# Fitting a minibinder to PilH

The binder covered a surface of PilH made from a tryptophan-bearing loop, a neighboring hydrophobic patch and the C-terminal end of the chain. PilH is a twitching motility response regulator, here from an unclassified Massilia. The 92-residue binder met it mainly with helices 2 and 3.

Target sequence: MASQKILVVDDSASQRMLVAALLTQEGHQVIMACDGEEAVRLSKSELPDLIIMDIVMPGLNGFQATRAITSDEATWHIPVILLTSKDMDSDRVWALRQGATAFMNKPLNHSALLELVNTLA

Starting binder: DFKKELLKLLEELIKLVLSKDPGKKKQIRKVFRKIRKILRKHPEHLKDIKDAFQEFQRALFSPKSDEEKAKEMRRVYRKFSKRFKKAERKQQ

Predicted complex (target, then binder):
Amino acid sequence: MASQKILVVDDSASQRMLVAALLTQEGHQVIMACDGEEAVRLSKSELPDLIIMDIVMPGLNGFQATRAITSDEATWHIPVILLTSKDMDSDRVWALRQGATAFMNKPLNHSALLELVNTLA
Amino acid sequence: DFKKELLKLLEELIKLVLSKDPGKKKQIRKVFRKIRKILRKHPEHLKDIKDAFQEFQRALFSPKSDEEKAKEMRRVYRKFSKRFKKAERKQQ
């Protein structure tokens, strides 16, 4: 009964659909964006409870999209989880400076992702 | 005035994190949404409160025990309270 509205952002259709399917099976409402600009737009119009954001995307990347969301008066308080293929201390520090709430490495541990997502569930 | 309401809601979140009520996560979500609504209505104080609220969120979403989360959230709550008092003095 405790469903969340979650925005999943990834330019890879297969990875985006995998994460969306996992969250839908858990009973959450999932909204998908294929790039950072769409993510910023949907964060304003949909006001999701949580954003799962891939970092590496063409155009507006996940760090830039996170900064845009966390700098906007309407959306800055939405928790953003950044996903990365690399686990470097500099990326973790930079993610925090952009206002990210959490940071996870790929390939995703599904149980760890669900535990994080279900903080509000 | 909104600052007092915000502080009460943040304190309520900390109590809910420690609660044994099986419905606590739904209650946490409702309180969290109320906080976000207040923050959206008062953008003039964003500069004073943003980084503290982001720290509060990070504690809430951390993979720590409920007791450790609450301890960290209380530390951030006190930073919040101090910044509100400091901002009030500047407006005087």
């Amino acid at each position: 009964m405790a469903s969340q509205k979650i925005l999943v952002v990834d330019d890879s259709a297969s990875q985006r659909m995998l994460v969306a399917a996992l969250l839908t099976q858990e009973g959450h409402q999932v909204i998908m964006a294929c790039d950072g600009e769409e993510a910023v737009r949907l964060s304003k119009s949909e006001l999701p409870d949580l954003i799962i954001m891939d970092i590496v995307m063409p155009g507006l990347n996940g760090f830039q999209a996170t900064r845009a969301i966390t700098s906007d008066e309407a959306t800055w308080h939405i928790p953003v989880i950044l996903l990365t293929s690399k686990d470097m201390d500099s990326d973790r520090v930079w993610a925090l400076r952009q206002g990210a709430t959490a940071f996870m490495n790929k390939p995703l541990n599904h149980s760890a992702l669900l535990e994080l997502v279900n903080t509000l569930a | 005035d909104f600052k007092k309401e915000l502080l009460k809601l943040l304190e309520e979140l900390i109590k809910l994190v420690l609660s044994k009520d099986p419905g606590k996560k739904k209650q946490i979500r409702k309180v969290f949404r109320k906080i976000r609504k207040i923050l959206r209505k008062h953008p003039e104080h964003l500069k004073d409160i943003k980084d503290a609220f982001q720290e509060f969120q990070r504690a809430l979403f951390s993979p720590k025990s409920d007791e450790e989360k609450a301890k960290e959230m209380r530390r951030v709550y006190r930073k919040f309270s101090k910044r509100f008092k400091k901002a009030e003095r500047k407006q005087q």

All structures and outcomes here were computed, and none was tested experimentally. Each candidate was made from the best design so far, the parent, and compared with it. Substitutions always refer to the binder.

## Helix 3 and the hydrophobic patch

The first candidate was Leu46→Lys + Phe61→Glu. Leu46 had rested on the target's Trp76, and Phe61 on its Leu50, Pro79, Thr101, Leu116, Thr119 and Leu120. The pair ranked far worse, with no reliable binding mode. Charges probably suited these greasy surroundings poorly, though neither substitution was tested alone.

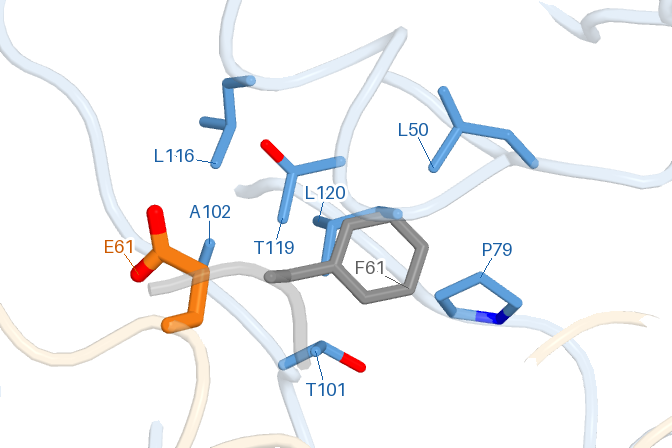
Phe61→Glu beside target Pro79, Leu116 and Leu120, with the old side chain gray, the new one orange and target residues blue. In every panel, a dashed line is a polar contact in that particular model; the text follows the consensus of the predictions, so the two can differ.

Arg58→Gln changed a residue that hydrogen-bonded to the target backbone at Leu96 and Ala100 and lay against Leu96 and Thr101. It was predicted to impair binding. Glutamine kept the hydrogen bonds but left Thr101, and contacts shifted elsewhere, leaving the cause uncertain.

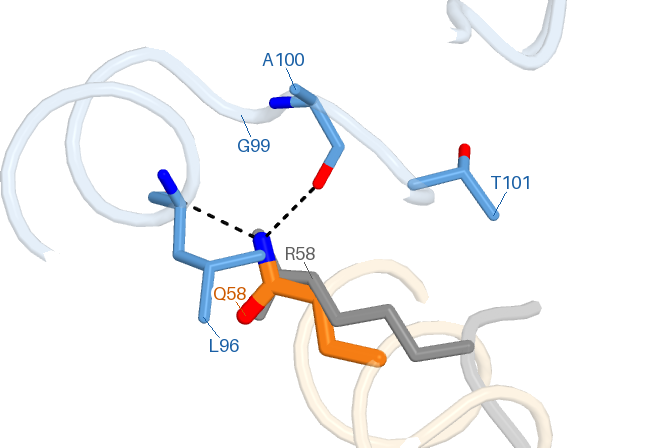
Arg58→Gln with target Leu96, Ala100 and Thr101.

## Helix 2, between Asp49 and the target's C-terminus

Arg33→Lys + Arg36→Gln replaced arginines that both formed salt bridges with the target's Asp49; Arg36 also bonded to His77 and the Pro48 backbone. This candidate ranked better and became the parent. Lys33 kept its bridge, Gln36 bonded to the His77 backbone, and the binder's Arg29 now reached Asp49. Less crowding of positive charge may have helped.

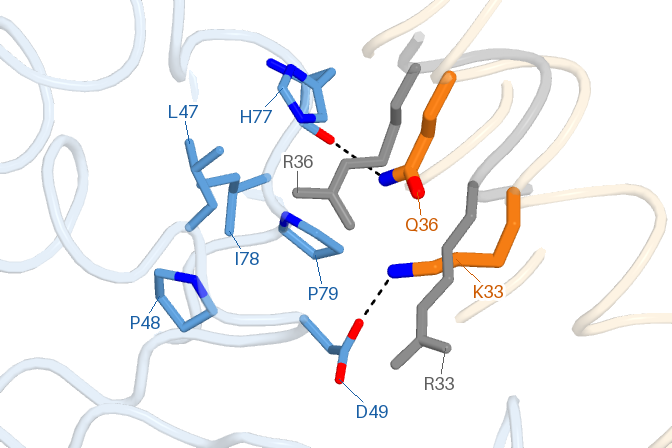
Arg33→Lys + Arg36→Gln near target Pro48, Asp49 and His77.

Next came Arg29→Asn + Phe32→Tyr. Arg29 had touched the target's Asp49, Leu120 and Ser3 backbone, while Phe32 sat on Pro79 and Leu120. The ranking hardly moved, and the parent stayed. Both new side chains contacted only Leu120.

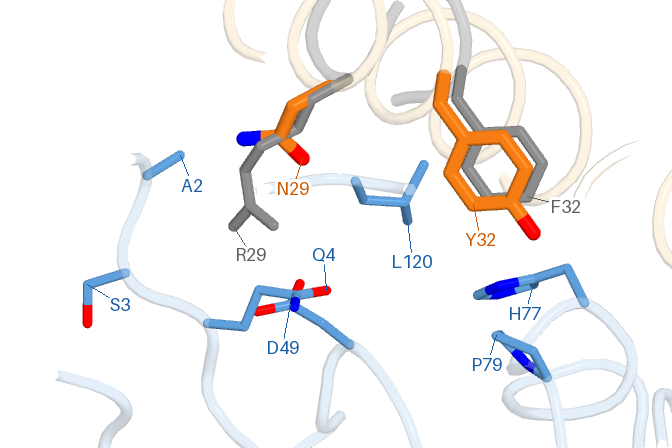
Arg29→Asn + Phe32→Tyr near target Asp49, Pro79 and Leu120.

Lys33→Arg + Arg58→Gln altered a partner of the target's Asp49 and the residue lying on its Leu96 and Thr101. The result was a much poorer predicted binder. Both positions kept their contacts, but the binder's Arg29 lost Asp49 and its Lys50 lost a bond to the target's Thr70 backbone. Those indirect losses may have contributed.

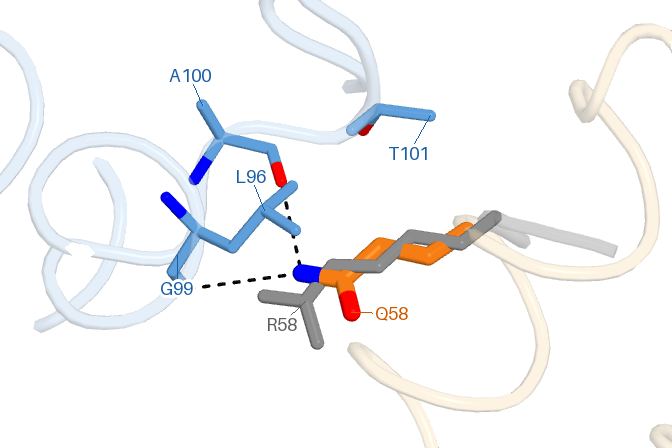
Arg58→Gln with target Leu96, Gly99, Ala100 and Thr101.

Lys25→Gln changed a side chain that leaned on the target's last residue, Ala121. Predicted binding was about the same, so the parent was kept. Glutamine only grazed the stretch from Asn118 to Ala121, suggesting that lysine added little here.

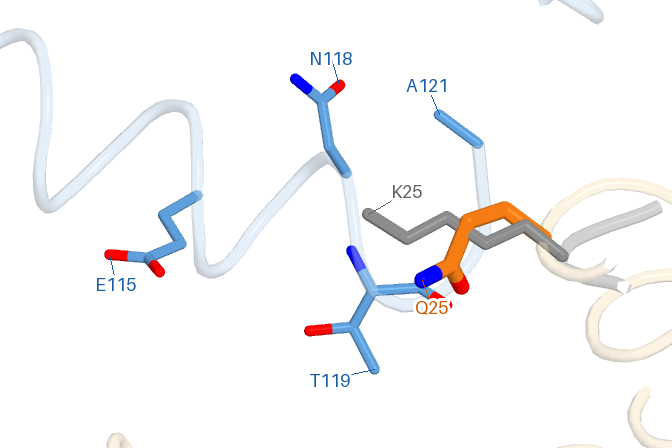
Lys25→Gln near target Asn118, Thr119 and Ala121.

In Arg29→Leu + Arg58→Gln, the first arginine had engaged the target's Ser3, Asp49 and Leu120, and the second its Leu96, Ala100 and Thr101. The candidate ranked worse. Leu29 traded polar bonds for nonpolar contact with Ala2, keeping Leu120, and Gln58 lost the Leu96 hydrogen bond. Either could have been responsible.

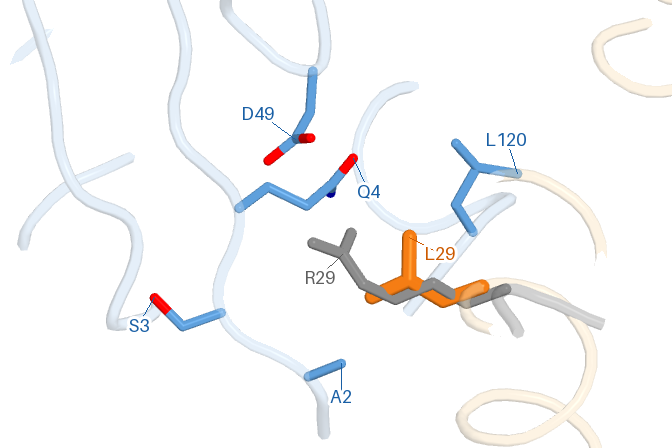
Arg29→Leu among target Ala2, Ser3, Asp49 and Leu120.

Arg29→Phe + Leu60→Ser replaced the same Asp49 partner along with a helix 3 leucine that touched the target's Thr119. Binding was predicted to suffer badly, and no dependable placement emerged. Losing a charge and a hydrophobic contact together may have been too much.

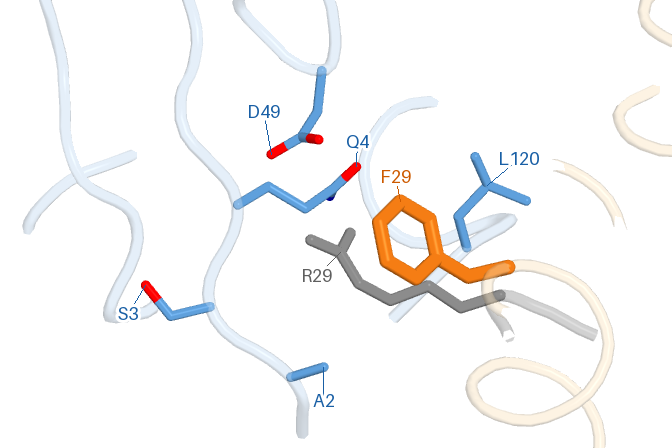
Arg29→Phe, overlaid on the parent's pose, near target Ser3, Asp49 and Leu120.

Arg29→Glu reversed the charge on the side chain that reached the target's Ser3, Asp49 and Leu120. It ranked far worse. Glutamate retained only Leu120, and was probably repelled by Asp49 and perhaps by the target's terminal carboxylate.

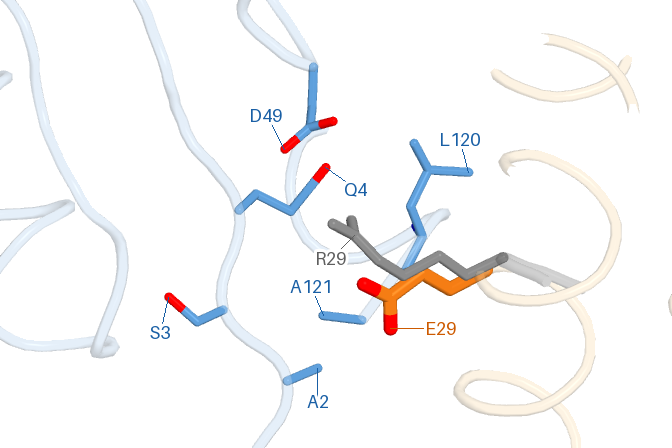
Arg29→Glu near target Asp49, Leu120 and Ala121.

Phe32→Tyr, now alone, added a hydroxyl to the ring lying on the target's Pro79 and Leu120. This was a better predicted binder and became the parent. Tyrosine kept just Leu120, so its contacts did not explain the gain. The result suggested that Arg29→Asn had cancelled this benefit in the earlier pair.

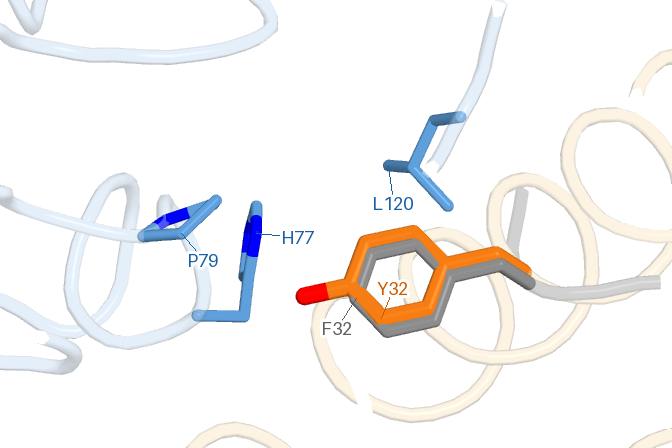
Phe32→Tyr with target His77, Pro79 and Leu120.

## Around Trp76, His77 and Leu96

Phe53→Tyr made the same change on helix 3, where the ring met the target's Trp76 and His77. It left the ranking essentially unchanged and was not kept. Tyrosine held on to Trp76 but not His77, and the binder's Arg29 lost its salt bridge, apparently at little cost.

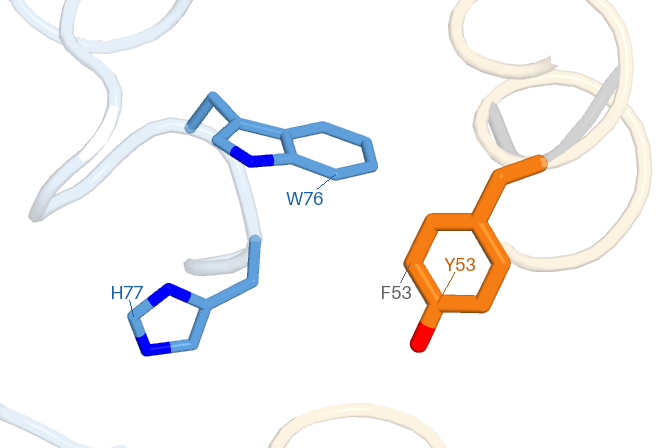
Phe53→Tyr beside target Trp76 and His77.

Arg40→Met + Arg58→Met exchanged an arginine on the target's His77 and the one bonded to its Leu96 and Ala100 backbone. The pair ranked far worse and had no trustworthy docked structure. Methionine cannot donate side-chain hydrogen bonds, which plausibly mattered at 58, although Met40 could also have been at fault.

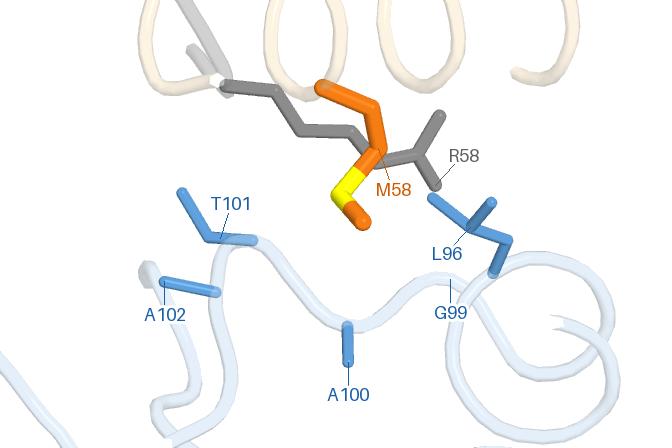
Arg58→Met near target Leu96, Ala100 and Thr101.

Leu39→Ala + Arg58→Gln shortened a helix 2 leucine on the target's Trp76 and the arginine at its Leu96, Ala100 and Thr101. The pair was predicted to improve binding and became the parent. Ala39 still touched Trp76, while Gln58 kept Leu96, Thr101 and the Ala100 bond. The binder's Lys25 and Ile28 settled onto the target's Leu120, and the salt bridges to Asp49 disappeared.

Every earlier candidate with Gln58 had ranked worse, so the smaller residue at 39 may have let the helices seat differently. Ala39 was never tested alone, however.

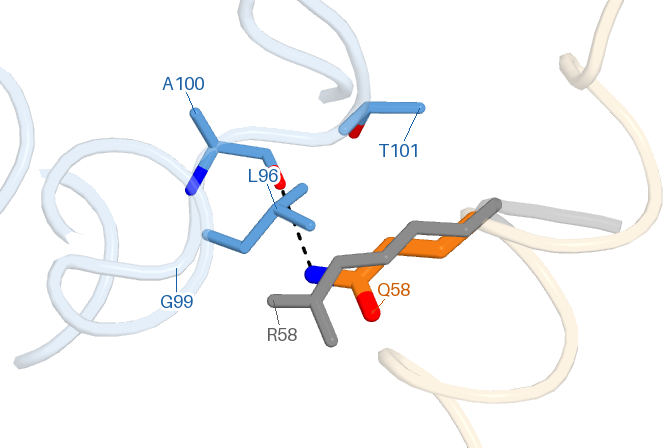
Arg58→Gln against target Leu96, Ala100 and Thr101.

## The rim and center of the interface

Arg29→Lys swapped a residue that by now lay on the target's Leu120 and bonded to its backbone. The candidate ranked level with the parent, which stayed. Lysine reproduced both interactions, suggesting that either long, positive side chain could serve.

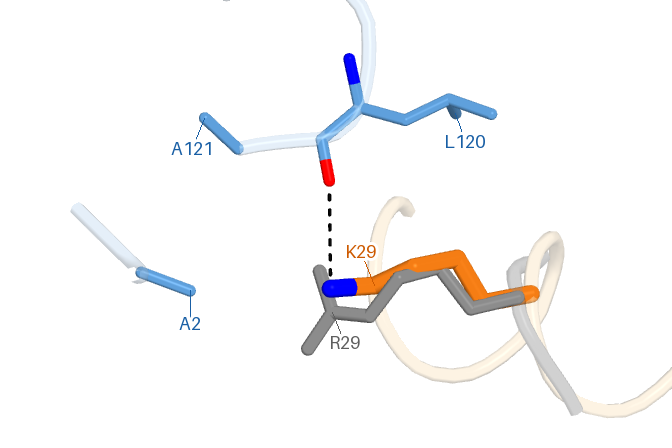
Arg29→Lys near target Ala2, Leu120 and Ala121.

Pro43→Lys + Pro63→Asp replaced prolines flanking helix 3, neither in steady contact with the target. This was a far poorer predicted binder. Lys43 reached the target's Ala74, Trp76 and His77, while Asp63 found no lasting partner. The binder shifted, and its Lys25 lost its hold on the target's C-terminal stretch. One or both prolines may have helped set the backbone's shape.

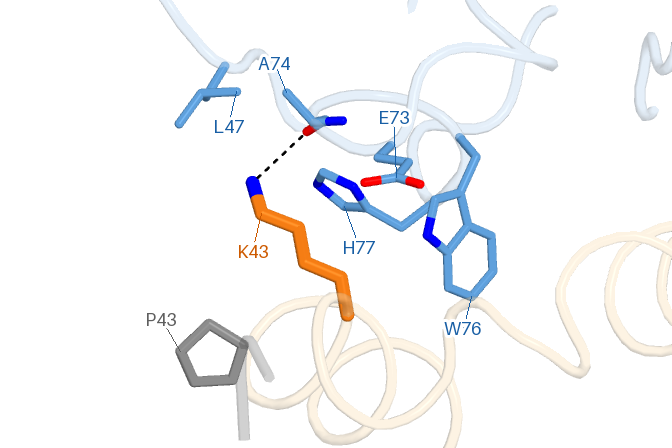
Pro43→Lys near target Ala74, Trp76 and His77, with the parent overlaid on the new pose.

Leu60→Val + Phe61→His altered neighbors that both covered the target's Thr119 and Leu120, with Phe61 also reaching Pro79, Thr101 and Leu116. The candidate ranked much worse. Val60 made no steady contact, and His61 gave up Pro79 and Thr101. Smaller side chains, one of them polar, probably covered the hydrophobic patch less well.

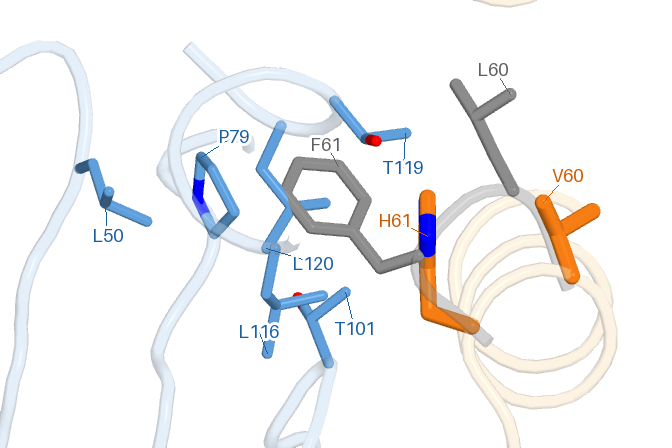
Leu60→Val + Phe61→His over target Pro79, Thr101, Leu116, Thr119 and Leu120.

Lys50→His changed the helix 3 residue that lay along the target's Trp76 and hydrogen-bonded to its Thr70 backbone. It was predicted to impair binding severely, leaving no convincing arrangement of the complex. Histidine was probably too short and rigid to do both jobs.

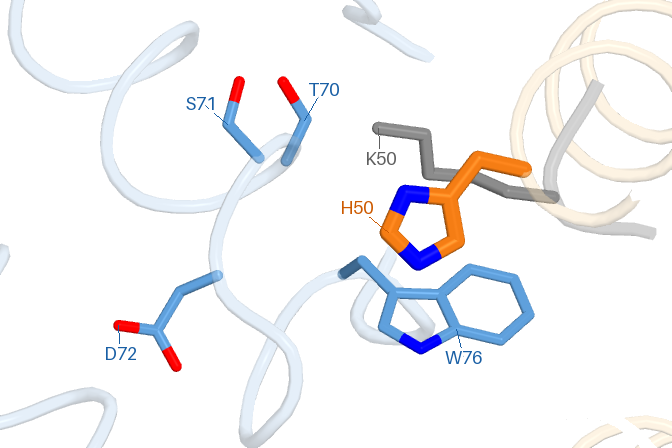
Lys50→His near target Thr70, Ser71 and Trp76.

## The interface as a whole

The best design carried Phe32→Tyr + Arg33→Lys + Arg36→Gln + Leu39→Ala + Arg58→Gln. It ranked far better than the start, and its interface was predicted with confidence.

Final binder: DFKKELLKLLEELIKLVLSKDPGKKKQIRKVYKKIQKIARKHPEHLKDIKDAFQEFQQALFSPKSDEEKAKEMRRVYRKFSKRFKKAERKQQ

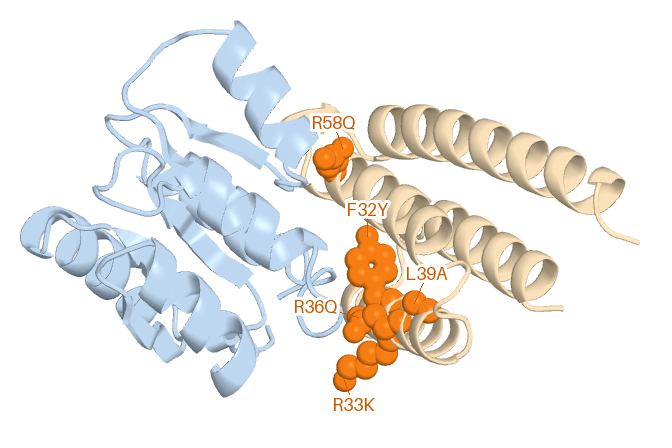
The final complex, with the target pale blue, the binder pale orange and side chains that differ from the start as orange spheres.

The predictions favored large hydrophobic side chains, Leu60 and Phe61, over the target's patch of Pro79, Leu116, Thr119 and Leu120, with the binder's Tyr32 also on Leu120. Around the target's Trp76, they favored Lys50, whose long chain lay on the ring and reached the Thr70 backbone. The binder's Leu46 and an aromatic residue at 53 completed that site.

Binder position 29 did best with arginine or lysine, although the final design had no salt bridge to the target's Asp49. Glutamines at 36, 57 and 58 lined the target's His77, Ala100 and Thr101, but Gln58 was part of a gain only alongside Ala39.

The predictions argued against a negative charge at binder position 29 and histidine at 50. On the weaker evidence of paired substitutions, they also disfavored small or polar residues at 60 and 61, and replacing the prolines that flanked helix 3.